Nanobody design against DNA-binding protein HU-alpha

The site on HU-alpha from Halomonadaceae posed a problem of polar recognition. Its helical face mixed carboxylates, amides and hydroxyls with small hydrophobic patches, and a binder had to replace the water around those polar groups with well-placed partners. All structures and binding effects described here were computed estimates and would need confirming by experiment.

Target sequence: MRKPELAAAIAERADLSKDKASQVLNVILDEITGSVSDGKDVSLIGFGTFTVRERAARTGKNPQTGEPLTIPASKTVAFKPGKGLKDAVTK

Starting nanobody: EVQLAESGGGLVEPGGSLRLSCAASGRSFVILTMGWGRQAPGKQRELVATIGLFGATNYVDSVKGRFTISRDNAKNTVYLQMNSLKPEDTAVYYCNAVGRRRGGPRYESWGQGTQVTVSS

This is the structural model for those sequences.
């Protein structure tokens, strides 16, 4: 299922125009993006949590020279599935 | 820091149309929201249209139905299609972007502006 198909399902099931449903979906995505980029989780109880994971800087070795090097800190976006969603996908 | 370059302003008769463009450039910068503000002589600058990274739009009532904002994320470019222009739309139009540097706080940038004049 791609974004336009999801918007169509919203339009049909919520009795909205296609344009309104697409706008609602865009707002949801932009709000989640804004919140997690600010370091604030978006938690949807039973469904899951959108969050940012950080990995600390660490020291490694250059595999070609053997000399120490710093591996910089990094951030990734993560989704932690909630119980309701996990249970729907059979254990 | 992001640099914003506007184009498309000019002189047009009432009822006419103009299309503004604004390209954003810079390094290590994610643009969350792009938009357009305007400042008429003797007035404060106002945001008139915004568009989010995934296409959520917002308009002030005075331009709703006449102006359409759109965005090309691949080019970091925002457009404002202005139809049914009125003398009251006469202003300097400024490109706006809200973004985030890698690991940094949000910040807002404004362009230098482009003049739109609606007159007989």

Numbering ran sequentially along each chain, not by an antibody scheme. In the starting model, the backbone of nanobody CDR2 residues L53 to A56 hydrogen-bonded to target D30, while R100 and R106 in CDR3 formed salt bridges with target D38. Every edit was to the nanobody, and each variant was compared with the parent, the best design up to that point.

Variant 1. G52→H in CDR2 sharply decreased predicted affinity. The glycine had only grazed target D30, and with histidine no reliable binding mode emerged. A ring may not have fitted so close to the backbone that held D30.

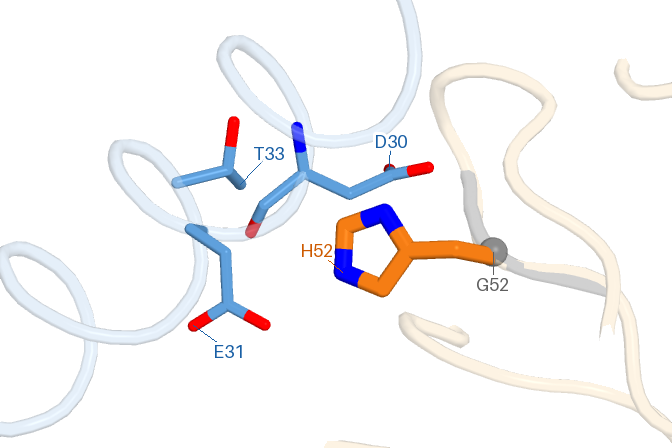
G52→H laid onto the parent's pose near target D30, E31 and T33, with the old side chain gray, the new one orange and target residues blue. Only one of the repeated predictions is pictured each time, with dashes for its possible hydrogen bonds; the text goes by what most predictions agree on, which may be fewer bonds.

Variant 2. T57→Y in CDR2 scored above the parent and was carried forward. Threonine had held target Q23 through a backbone hydrogen bond. Tyrosine kept that bond and also packed against Q23, suggesting that a broad ring usefully covered the glutamine.

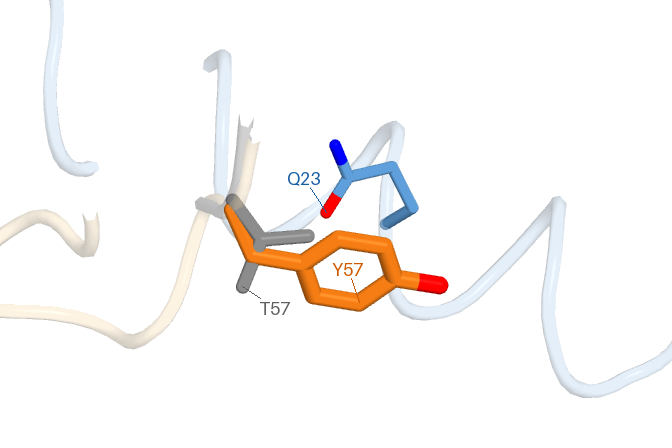
T57→Y beside target Q23.

Variant 3. R102→Y in CDR3 left predicted affinity about level and was not kept. Neither side chain made lasting contact with the target in this pose.

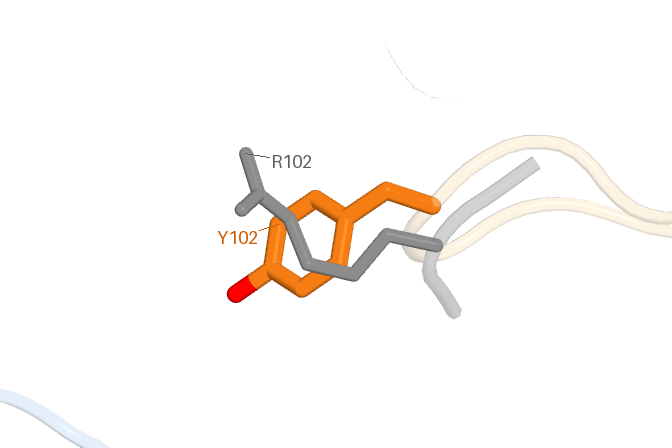
R102→Y, with no target residue near enough to draw.

Variant 4. With F54→M in CDR2, the variant scored alongside the parent, which stayed. Phenylalanine had packed against target L29, D30 and T33. Methionine retained the L29 and D30 packing but lost T33 and a backbone hydrogen bond to target N26, while nanobody R100 gained a bond to target S37. A flexible hydrophobic chain appeared to be an adequate substitute.

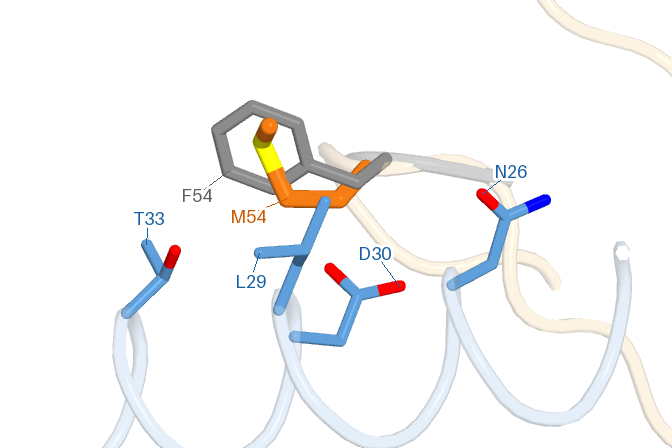
F54→M near target N26, L29, D30 and T33.

Variant 5. G52→L with F54→I scored far below the parent. No dependable pose remained to replace the one in which F54 had covered target L29, D30 and T33. Crowding at 52 or a poor shape at 54 could each have been responsible.

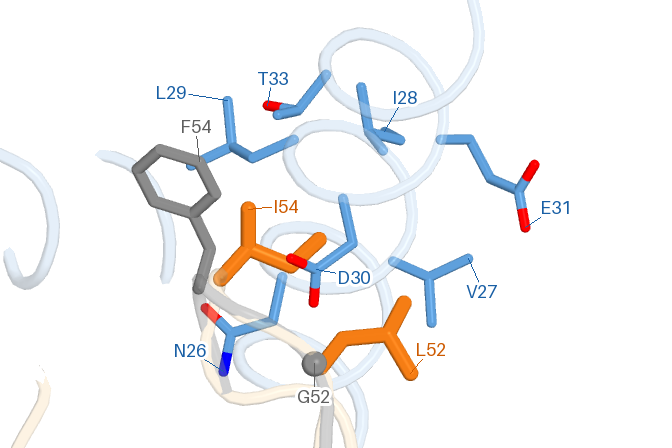
G52→L and F54→I laid onto the parent's pose beside target N26 to E31 and T33.

Variant 6. F54→I with G55→R decreased predicted affinity steeply, again leaving no credible pose. G55 had lightly touched target Q23, N26 and D30. Arginine could in principle pair with an aspartate, but its effect could not be separated from the isoleucine's.

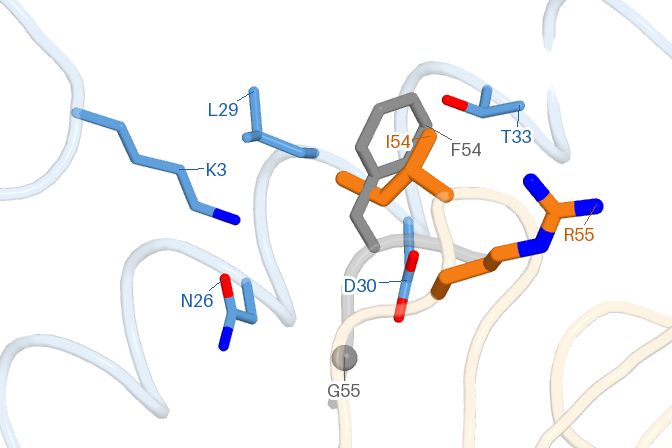
F54→I and G55→R near target K3, N26, L29, D30 and T33.

Variant 7. L32→S in CDR1 scored below the parent. Leucine had only brushed target T33 and S37, and serine lost even that. Nanobody R100 also stopped packing against S37, and R106 lost its hydrogen bond to the target G34 backbone, so the leucine may have helped position CDR3.

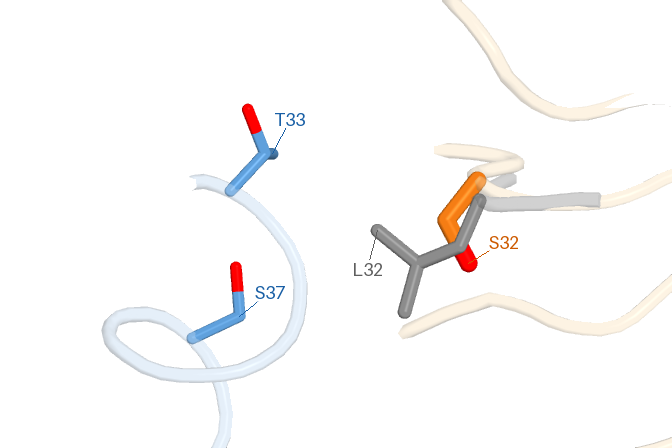
L32→S near target T33 and S37.

Variant 8. For L53→V with R106→H, predicted affinity decreased. Valine preserved the backbone hydrogen bond to target D30. Histidine, shorter than arginine and mostly neutral, gave up the salt bridge to target D38 and the bond to the G34 backbone. That was the likelier cause, although neither edit was tested alone.

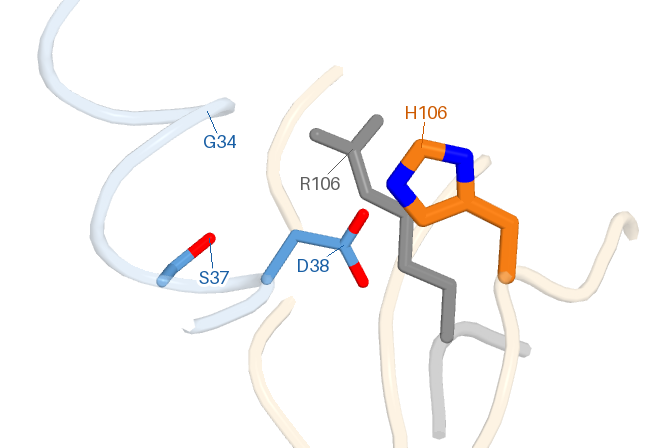
R106→H near target G34, S37 and D38.

Variant 9. L53→I with G103→Q in CDR3 scored much the same as the parent, and neither was kept. Isoleucine preserved the backbone bond to target D30, and position 103 traded a faint contact with target K75 for one with A73. Nanobody R100 gained a hydrogen bond to target S37 but approached the like charge of K75, effects that may have cancelled.

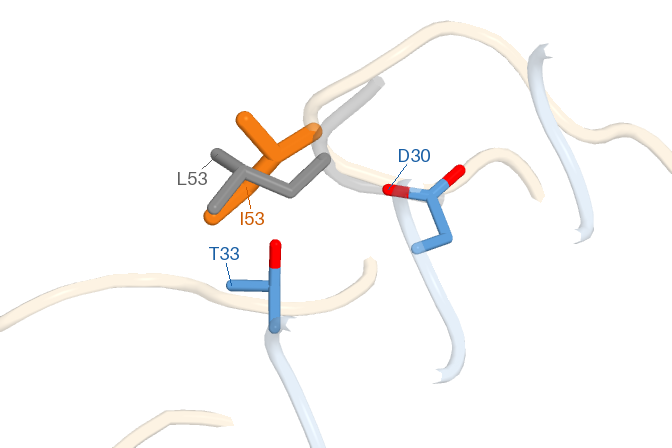
L53→I near target D30 and T33.

Variant 10. A56→S in CDR2 with G103→K increased predicted affinity, and both passed into the parent. Serine retained alanine's packing against target N26, V27 and D30 and its backbone bond to D30, while adding a side-chain hydrogen bond to that carboxylate. Lysine found no stable partner. The contacts pointed to the small hydroxyl donor, but the pairing left the credit uncertain.

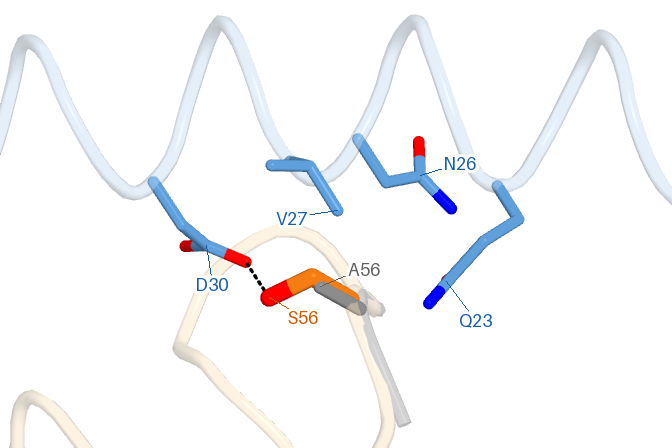
A56→S among target Q23, N26, V27 and D30.

Variant 11. S56→G scored below the new parent. The backbone bond to target D30 survived, but the side-chain bond and the packing against N26, V27 and D30 disappeared. A side chain evidently mattered here, though glycine could not distinguish the value of the hydroxyl from that of filling the space.

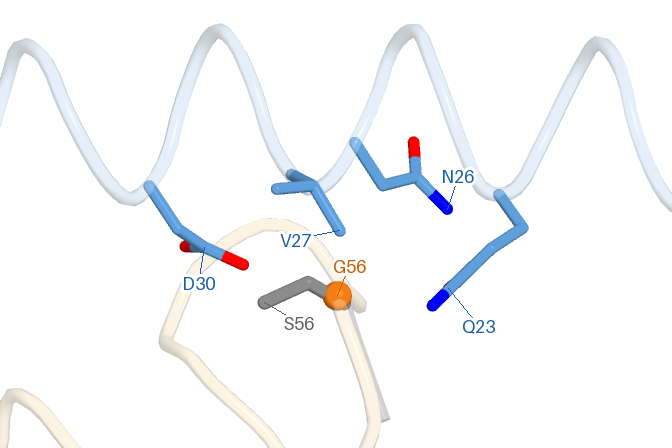
S56→G among target Q23, N26, V27 and D30.

Variant 12. When G55→H was combined with R102→Y, predicted affinity increased, and both were carried forward. Histidine kept glycine's backbone bond to target D30. R102 had skimmed target A73 to K75, whereas tyrosine packed against S37, G39, V52, E54 and K75 and hydrogen-bonded to E54, making use of both ring and hydroxyl. Nanobody K103 now formed a salt bridge with target E54, packed against G39 and bonded backbone to backbone with S37. In exchange, nanobody F54 lost its backbone bonds to target K3 and N26, and R100 its bond to the S37 backbone. Since R102→Y had been neutral in variant 3, any benefit from it probably depended on H55 or the edits from variant 10.

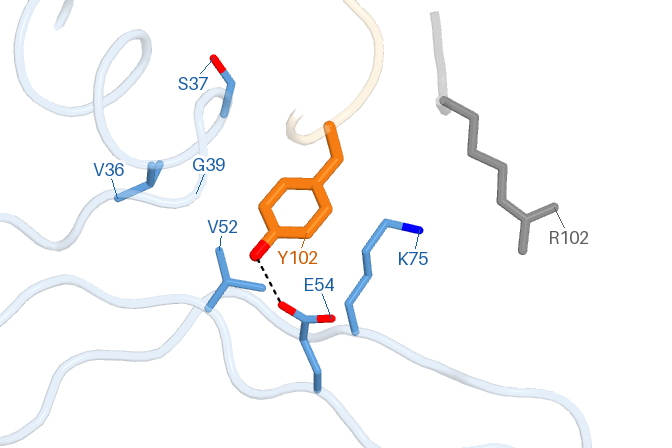
R102→Y, with the old binder laid onto the new pose, near target V36, S37, G39, V52, E54 and K75.

Variant 13. F54→I alone scored far below the parent. The ring's packing against target L29, D30 and T33 gave way to no convincing pose at all. Because methionine had been tolerated, branching next to the D30-binding backbone was a plausible cause. This edit might also have sufficed to explain variants 5 and 6.

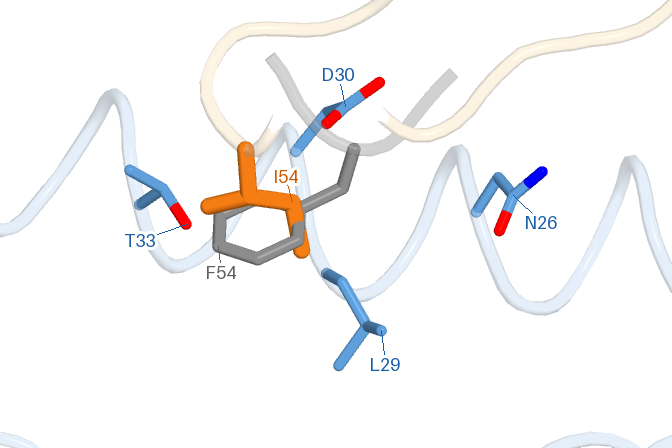
F54→I near target N26, L29, D30 and T33.

Variant 14. L32→I with Y57→S produced a large decrease in predicted affinity. Isoleucine lost the light contacts with target T33 and S37, and serine lost both the packing and the backbone bond to target Q23. A new backbone bond from nanobody H55 to target N26 did not compensate. Both positions had been sensitive before, so either edit could have contributed.

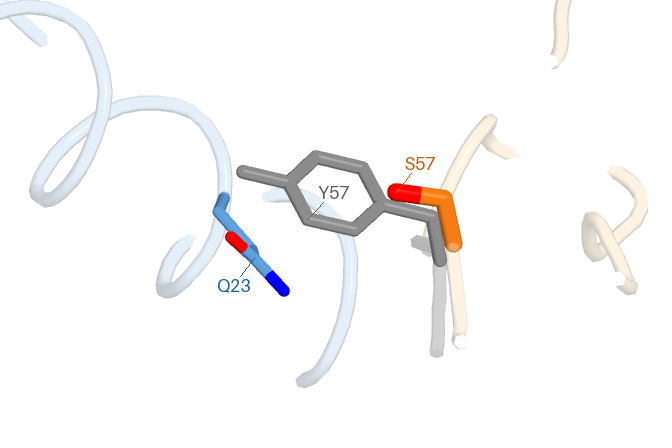
Y57→S beside target Q23.

Variant 15. K103→P scored below the parent. Proline, lacking both a charge and a backbone NH, lost the target E54 salt bridge, the S37 backbone bond and the G39 packing. Nanobody Y102 also came away from S37 and G39. R100 and R106 regained some of their starting contacts, suggesting that CDR3 had slipped back toward its earlier arrangement.

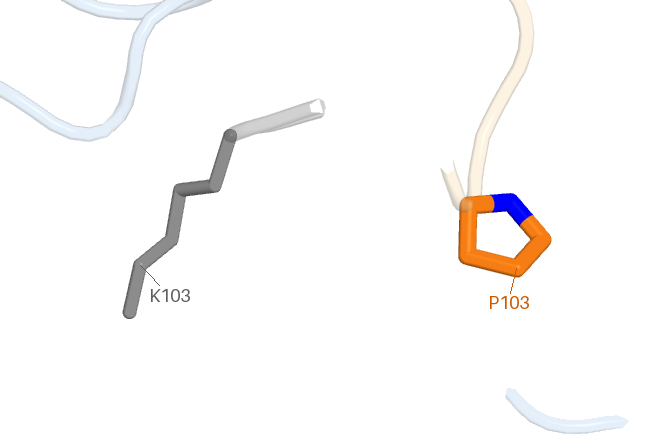
K103→P, with the old binder laid onto the new pose and no target residue near enough to draw.

Variant 16. F54→H with Y102→V decreased predicted affinity. Histidine kept phenylalanine's contacts and added a hydrogen bond to target T33. Valine lost all of tyrosine's contacts, and nanobody K103 let go of target S37 and G39, while R106 returned to D38. The missing tyrosine was the more probable cause, though it was not isolated.

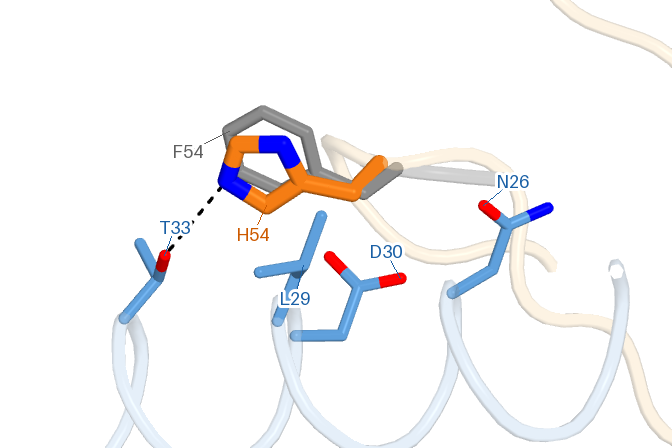
F54→H near target N26, L29, D30 and T33.

The best design overall was variant 12, carrying G55→H, A56→S, T57→Y, R102→Y and G103→K. It scored far above the starting nanobody, and its modelled interface was of moderate confidence.

Final nanobody: EVQLAESGGGLVEPGGSLRLSCAASGRSFVILTMGWGRQAPGKQRELVATIGLFHSYNYVDSVKGRFTISRDNAKNTVYLQMNSLKPEDTAVYYCNAVGRRYKGPRYESWGQGTQVTVSS

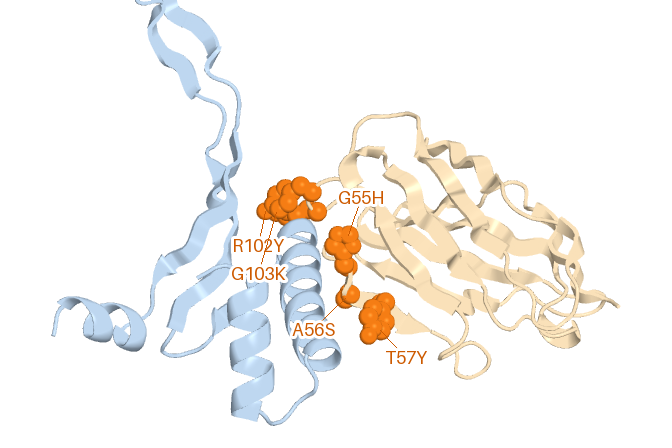
The final complex, with the target pale blue, the nanobody pale orange and side chains that differ from the start as orange spheres.

For this target, the predictions favored a CDR2 backbone that hydrogen-bonded to target D30 from positions 53 to 56. Around it, they favored phenylalanine at 54 over target L29 and T33 (methionine was tolerated), a small hydroxyl side chain at 56 and tyrosine at 57 against target Q23. In CDR3, the preferred arrangement placed R100 at target D38, with a tyrosine at 102 and a lysine at 103 engaging target S37, G39 and E54. The predictions also supported keeping nanobody G52 and L32 and, less certainly, R106. They argued against histidine at 52, isoleucine at 54, serine at 32, glycine at 56 and proline at 103 and, on the evidence of paired edits, against small side chains at 57 and 102.